Student: The target is acyl-[acyl-carrier-protein]--UDP-N-acetylglucosamine O-acyltransferase from Rickettsia conorii, possibly just one domain: MKKLFRSYDTALELEPNEPVIYFNKGNIYFNIEEYELAIKMYNKTIQLNPDDFKAYVNKGIVLGILKKYNLALKAFDAALKLNINDYKAHLNKGLTLEKSGKYDLSLESYNKALELEPNDFETQAQIQAILDMQKAK

The starting binder is a 116-residue nanobody: QVQLQESGGGLVQAGGSLRLSCVASGRISSDYVMVWFRQAPGKERKFVAAIRRSSTVYAESVKGRFTISRDNAKNTVHLQMNSLKPEDTAVYYCHSSLYGGERDYWGKGTQVTVSS

The two are predicted to dock like this:
Amino acid sequence: MKKLFRSYDTALELEPNEPVIYFNKGNIYFNIEEYELAIKMYNKTIQLNPDDFKAYVNKGIVLGILKKYNLALKAFDAALKLNINDYKAHLNKGLTLEKSGKYDLSLESYNKALELEPNDFETQAQIQAILDMQKAK
Amino acid sequence: QVQLQESGGGLVQAGGSLRLSCVASGRISSDYVMVWFRQAPGKERKFVAAIRRSSTVYAESVKGRFTISRDNAKNTVHLQMNSLKPEDTAVYYCHSSLYGGERDYWGKGTQVTVSS
Repeated sequence: MKKLFRSYDTALELEPNEPVIYFNKGNIYFNIEEYELAIKMYNKTIQLNPDDFKAYVNKGIVLGILKKYNLALKAFDAALKLNINDYKAHLNKGLTLEKSGKYDLSLESYNKALELEPNDFETQAQIQAILDMQKAK
Repeated sequence: QVQLQESGGGLVQAGGSLRLSCVASGRISSDYVMVWFRQAPGKERKFVAAIRRSSTVYAESVKGRFTISRDNAKNTVHLQMNSLKPEDTAVYYCHSSLYGGERDYWGKGTQVTVSS
């Protein structure tokens, strides 16, 4: 990890405005659970390349982990505006909507993810859990 | 980091039963899906069953014979396999995917062999 960060920092001394370097540092920070630093890197990526829908998706995931649900949804919606068929954006939007208590909207997003990946039995289990909860009420 | 460890595999005659267990070393909320997959020799890994909270999904080939359950206090998921057939012979893997697939954890597998 430290060796990889030094390599990216050296690359940034040569190419300080390369968005891919910030995106890759953000992914490393996410993997080691440094969530605020990950968001900082994804924000820099977006500043340098506003069309990077994957940076919006990854930012939204981290915001959801931090329970900043409205900001997470805004990030996923920005990603979907750039790529409407992004499976991860639809899936994680559904997860975030569910955690926010917006179950009907969550099911809509999960179903869009399932349309893109029809054999996603994990998403089917997520849908089934919401349906079972609603039936028990 | 989460690590998954399967146990309970073995050799059993057709019509018999086995109970598989998957213990997680890290904390996994019941809001996350836990999945059993199996892989027969020379075949692709195939879905068996999934559980989230108390809700379950099964592959058609195992419905009515297999039951997935969860013991949250012990961080453990079970697969009760009844009426076993030779076609159930496979390595069984426990799987969990966190944050919409961004964290993907697999156990090392446990062999189940069903003799005719």

Where do they meet?

Tutor: On a mostly helical surface. Numbering runs sequentially along each chain, without an antibody scheme. The binder's CDR2 lies against target A125, Q126 and A129, with its R52 and R53 forming salt bridges to target E98. CDR3 reaches the target's hydrophobic F30, I61 and I65. All structures and outcomes here are computed rather than measured, with each effect drawn from comparing predicted interfaces.

Student: What does the first step, V33K+G100L, do?

Tutor: It makes binding much less likely, by the model. Binder V33 in CDR1 originally rests against target E122, A125 and Q126, while CDR3's G100 grazes target L91, N92 and L95. The variant cannot be placed reliably. Crowding at either position is possible, and the starting design remains the current lead.

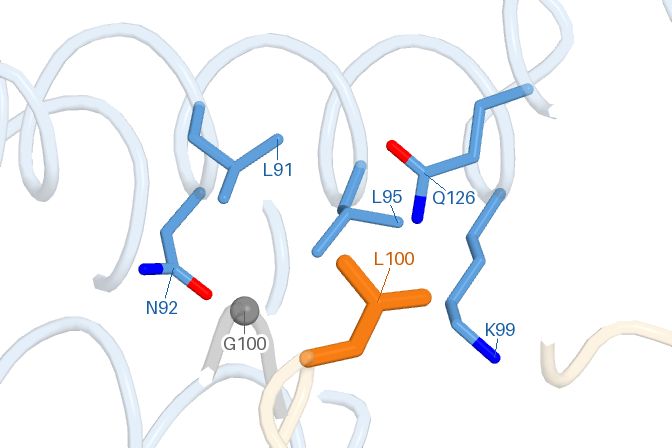
G100L overlaid on the earlier pose, with the old residue gray, the new orange and target residues, including L91, N92 and L95, blue. Each close-up shows one of several predicted models, with close polar atoms joined by dashes; the text counts only contacts that most of the models share.

Student: And S55P+G100M?

Tutor: This is expected to be a much weaker binder, and its pose is uncertain. Proline lacks the hydroxyl that CDR2's S55 can offer target D132, and methionine adds bulk at binder position 100. Either could be responsible.

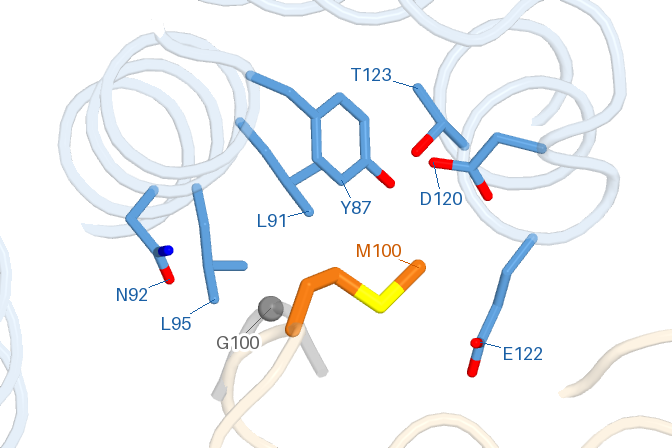
G100M near target L91, N92 and L95.

Student: What about R53K+S97K?

Tutor: A weaker binder is expected, so neither is kept. Binder K53 preserves the salt bridge to target E98, and CDR3's K97 makes one with target E122, which serine only brushed. But the pose shifts, binder E102 leaves target I61, and binder R103 loses its hydrogen bond to the backbone of target F30.

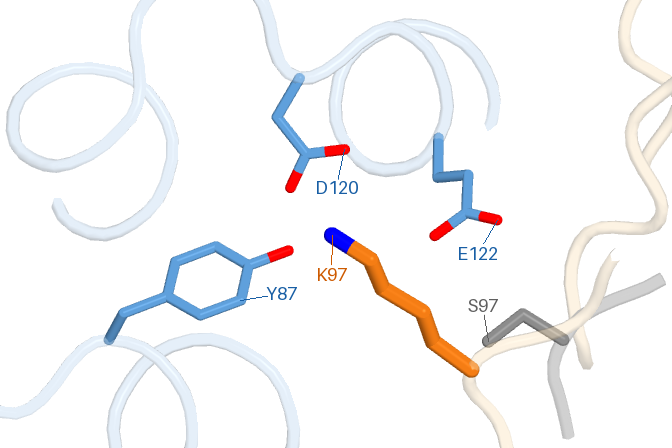
S97K beside target Y87, D120 and E122.

Student: How does S97R+E102R fare?

Tutor: It is expected to be a stronger binder and becomes the current lead. Binder R97 forms a salt bridge with target D120 and hydrogen bonds with Y87, T123 and Q126. Binder position 102, also in CDR3, trades its salt bridge to target K88 and contact with I61 for a hydrogen bond to N27, staying against F30. Neither substitution can be credited alone.

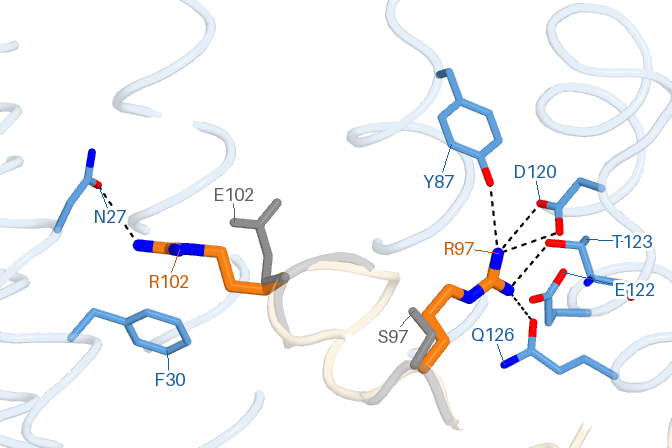
S97R and E102R with target N27, F30, Y87 and D120.

Student: Then H95R+R97S?

Tutor: Binding is less likely, by the model, and the current lead stands. Binder position 95 turns a hydrogen bond with target E122 into a salt bridge, while binder S97 exchanges arginine's network for a hydrogen bond to that same glutamate. Binder V33 also loses target A125 and Q126. This step cannot separate the two substitutions.

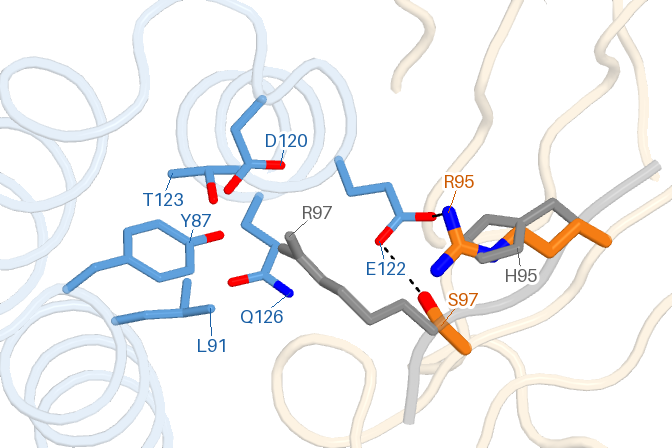
H95R and R97S near target D120, E122 and Q126.

Student: What happens with R52N+Y99H?

Tutor: It is about as likely to bind, by the model, and is not carried forward. Binder N52 gives up the salt bridge to target E98 but lies against A125, Q126 and A129. CDR3's H99 keeps tyrosine's contacts with target F30 and I65 and adds I61. The lost salt bridge seems dispensable, or compensated.

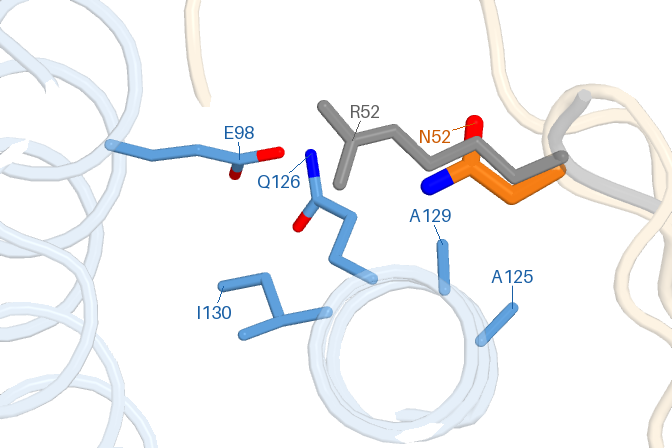
R52N beside target E98, A125, Q126 and A129.

Student: And R52Y+Y99F?

Tutor: The pair is expected to give a stronger binder, now the current lead. Binder Y52 replaces the salt bridge to target E98 with a hydrogen bond and covers A125, Q126 and A129, plausibly suiting a partly polar patch. Binder F99 stays against target F30 and I65, and the backbone of binder G100 gains a hydrogen bond to target N92. Either substitution may drive the gain.

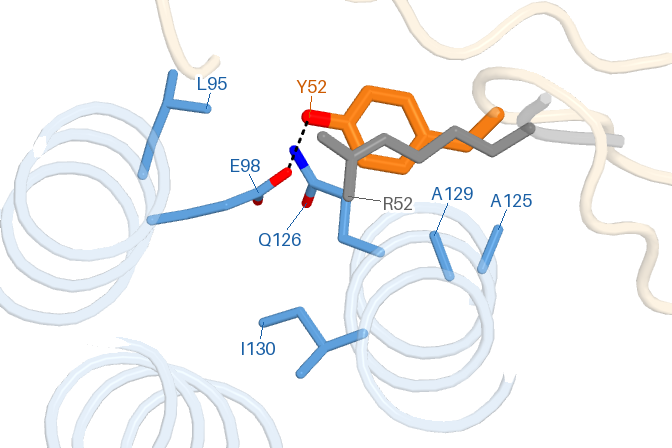
R52Y among target E98, A125, Q126 and A129.

Student: What does R97Y do alone?

Tutor: It makes binding far less likely, by the model. Binder Y97 still touches target L91 and E122 but loses arginine's bonds to target Y87, D120, T123 and Q126. A rigid ring apparently fills this polar spot without satisfying it, so arginine stays.

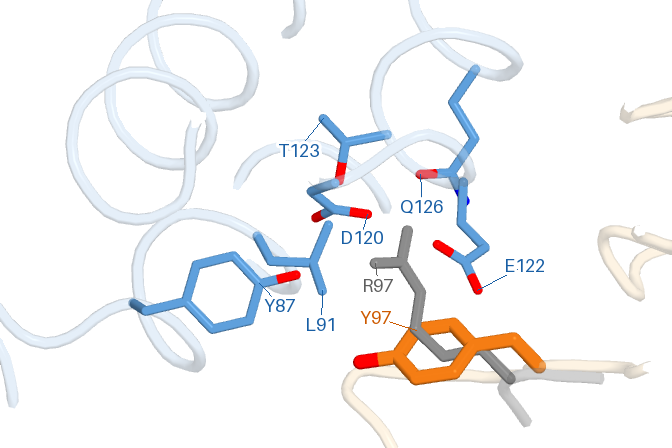
R97Y with target Y87, L91, D120 and E122.

Student: How about R97H+F99V?

Tutor: A much weaker binder is expected, and both are dropped. Of arginine's partners, binder H97 retains only target E122. Binder V99 leaves target F30 and I65 for L95 and Q126, perhaps for lack of reach, and binder Y52 loses target E98.

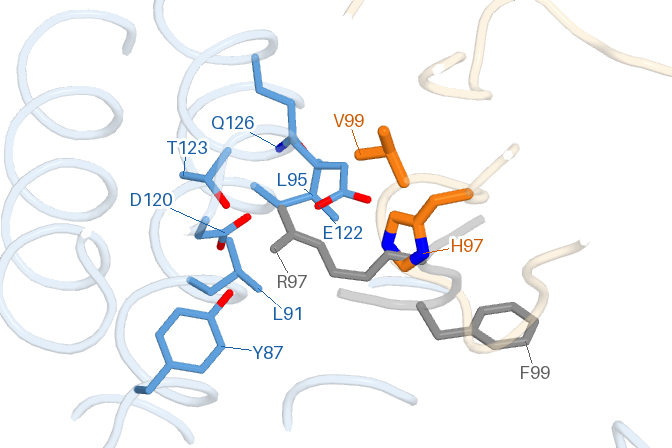
R97H and F99V near target L95, D120, E122 and Q126.

Student: What comes of Y52S+G101D?

Tutor: By the model, it is much less likely to bind than the current lead. Binder S52 hydrogen-bonds to target Q126 but no longer reaches E98 or A129. CDR3's D101 gains a salt bridge to target K88, which glycine hardly touched. Losing the ring, or glycine's flexibility, may outweigh that.

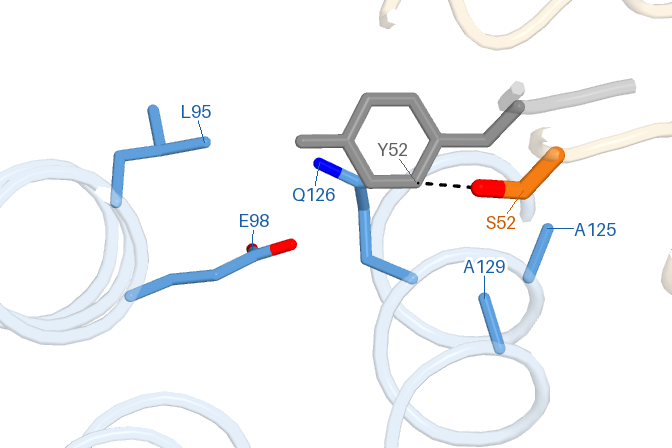
Y52S beside target E98, A125, Q126 and A129.

Student: And V33T+R97H?

Tutor: This is expected to be a far weaker binder and is set aside. Binder T33 turns valine's contact with target Q126 into a hydrogen bond, but binder H97 again lacks arginine's polar network. Binder F99 also moves off target F30 toward I61, G64 and N92.

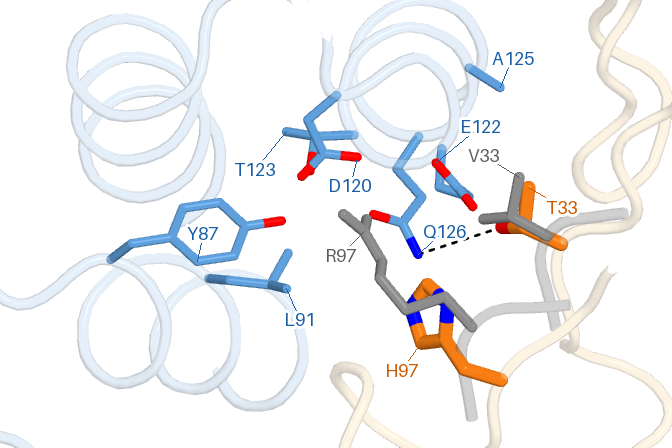
V33T and R97H with target D120, E122 and Q126.

Student: What about V33L+S55T?

Tutor: The model makes it less likely to bind, so the current lead holds. Binder T55 keeps serine's contacts with target Q128, A129 and D132. Binder L33 keeps target E122 but loses Q126, and binder Y52 slips off target A125. Other contacts appear, however, so the cause is unclear.

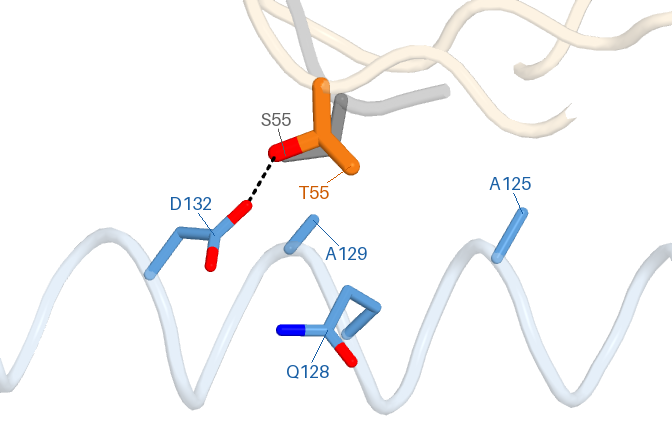
S55T beside target Q128, A129 and D132.

Student: What does R97H do by itself?

Tutor: It is expected to be a much weaker binder, with no dependable pose to inspect. Exchanging arginine, with its salt bridge to target D120, for a shorter, mostly neutral ring is enough for a large predicted loss. That could account for both earlier pairs containing it.

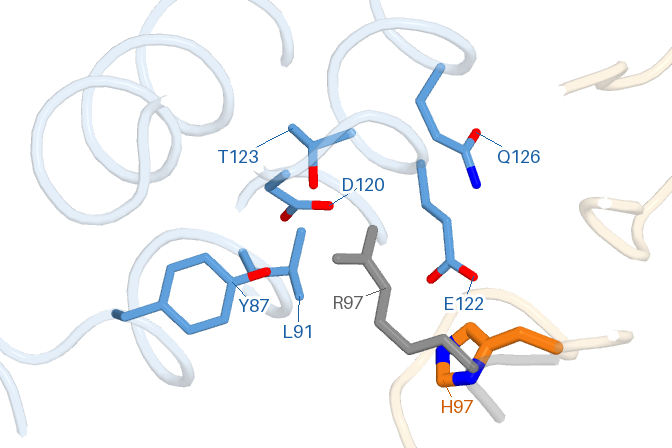
R97H near target Y87, D120 and E122.

Student: How does Y52W+R53Y turn out?

Tutor: Binding becomes far less likely, by the model, which finds no trustworthy placement. Binder Y52's hydroxyl and R53's charge both engaged target E98, and both are gone. That or the added bulk may explain it, and the current lead is unchanged.

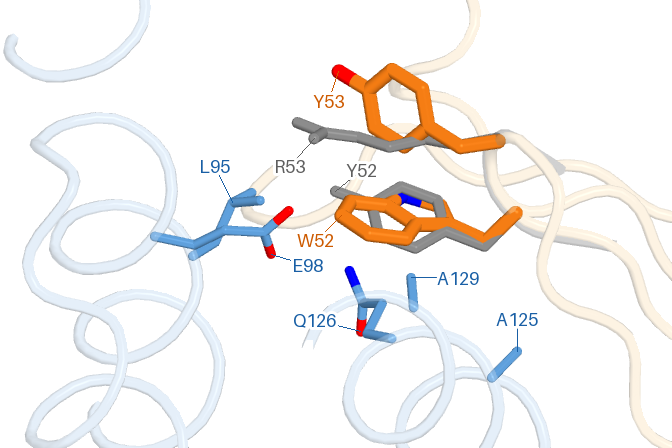
Y52W and R53Y overlaid on the earlier pose, near target E98, Q126 and A129.

Student: And R97S alone?

Tutor: It is expected to be a stronger binder and becomes the current lead. Binder S97 surrenders arginine's network for a hydrogen bond to target E122. Meanwhile binder F99 gains target I61 and L95, and CDR1's D31 meets target K99. A small side chain may let the loops settle better. This suggests that E102R drove the earlier gain and H95R the earlier loss, though the surrounding sequence differed.

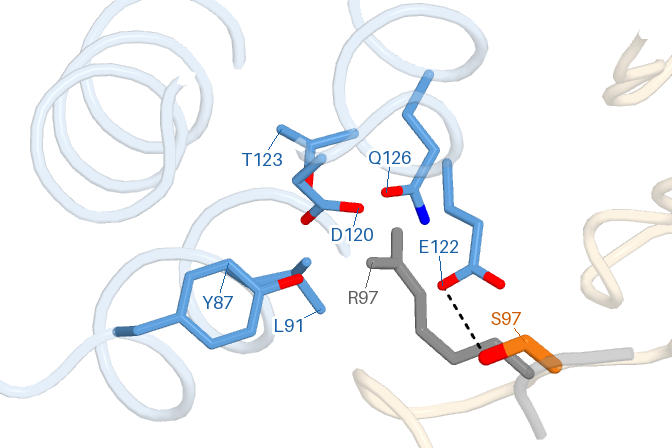
R97S with target Y87, D120, E122 and Q126.

Student: What does V35K+S55K do?

Tutor: The variant is much less likely to bind, by the model, and is not kept. CDR1's K35 forms a salt bridge with target E122, which valine only skimmed. Binder K55 abandons target Q128, A129 and D132 for F121, Q124 and A125. The pose shifts, perhaps to accommodate the long side chains, and the binder's framework F47 loses target F121.

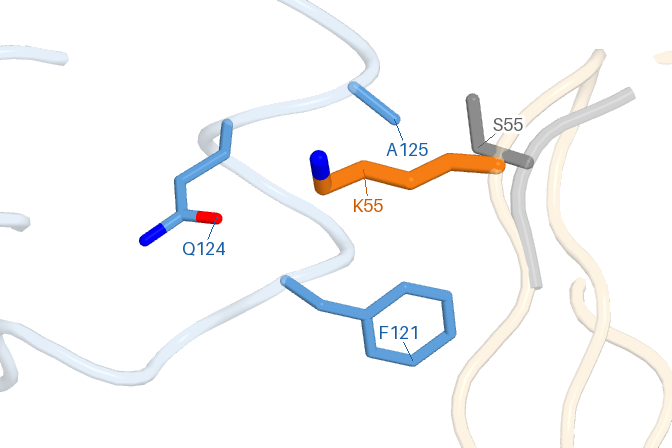
S55K with the old binder overlaid on the new pose, near target F121, Q124 and A125.

Student: And V57I+R102Y?

Tutor: A far weaker binder is expected. CDR2's I57 adds target F121 and Q128 to valine's contacts with Q124 and A125. Binder Y102 leaves target F30 and N31 for a patch around F53, K54 and D86. In the shifted pose, binder D31 loses target K99 and binder S97 loses its bond to target E122, so the new contacts may come at the expense of overall fit.

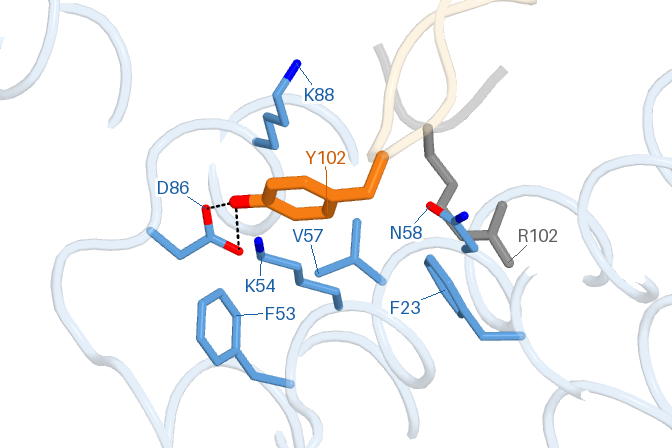
R102Y with the old binder overlaid on the new pose, near target F53, K54, D86 and K88.

Student: Which design is best overall?

Tutor: The one carrying R52Y+Y99F+E102R, with position 97 back at serine. It is expected to be a much stronger binder than the start, and its interface is confidently predicted: QVQLQESGGGLVQAGGSLRLSCVASGRISSDYVMVWFRQAPGKERKFVAAIYRSSTVYAESVKGRFTISRDNAKNTVHLQMNSLKPEDTAVYYCHSSLFGGRRDYWGKGTQVTVSS

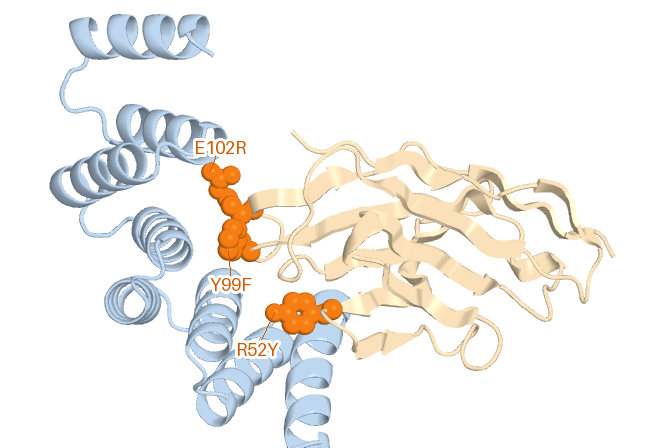
The final complex, with the target pale blue, the binder pale orange and side chains that differ from the start as orange spheres.

Student: So what does this target want from a binder?

Tutor: In CDR2, the predictions favor tyrosine at 52 and a positive charge at 53 facing target E98, with a small hydroxyl at 55 for target D132. Binder V33, F47 and V57 supply nonpolar contact along the target helix from F121 to Q126, and binder D31 pairs with target K99.

In CDR3, they favor phenylalanine at 99 against target F30, I61, I65 and L95, and arginine at 102 beside target F30 and N31. Like binder Y52, these arrived in pairs, so their individual worth is uncertain. Binder position 97 is clearest: serine is preferred to arginine, and both are far ahead of tyrosine or histidine.

The predictions also lean against enlarging binder positions 33, 55 and 100, though only from paired substitutions, and against extra salt bridges or contacts that come with a displaced pose.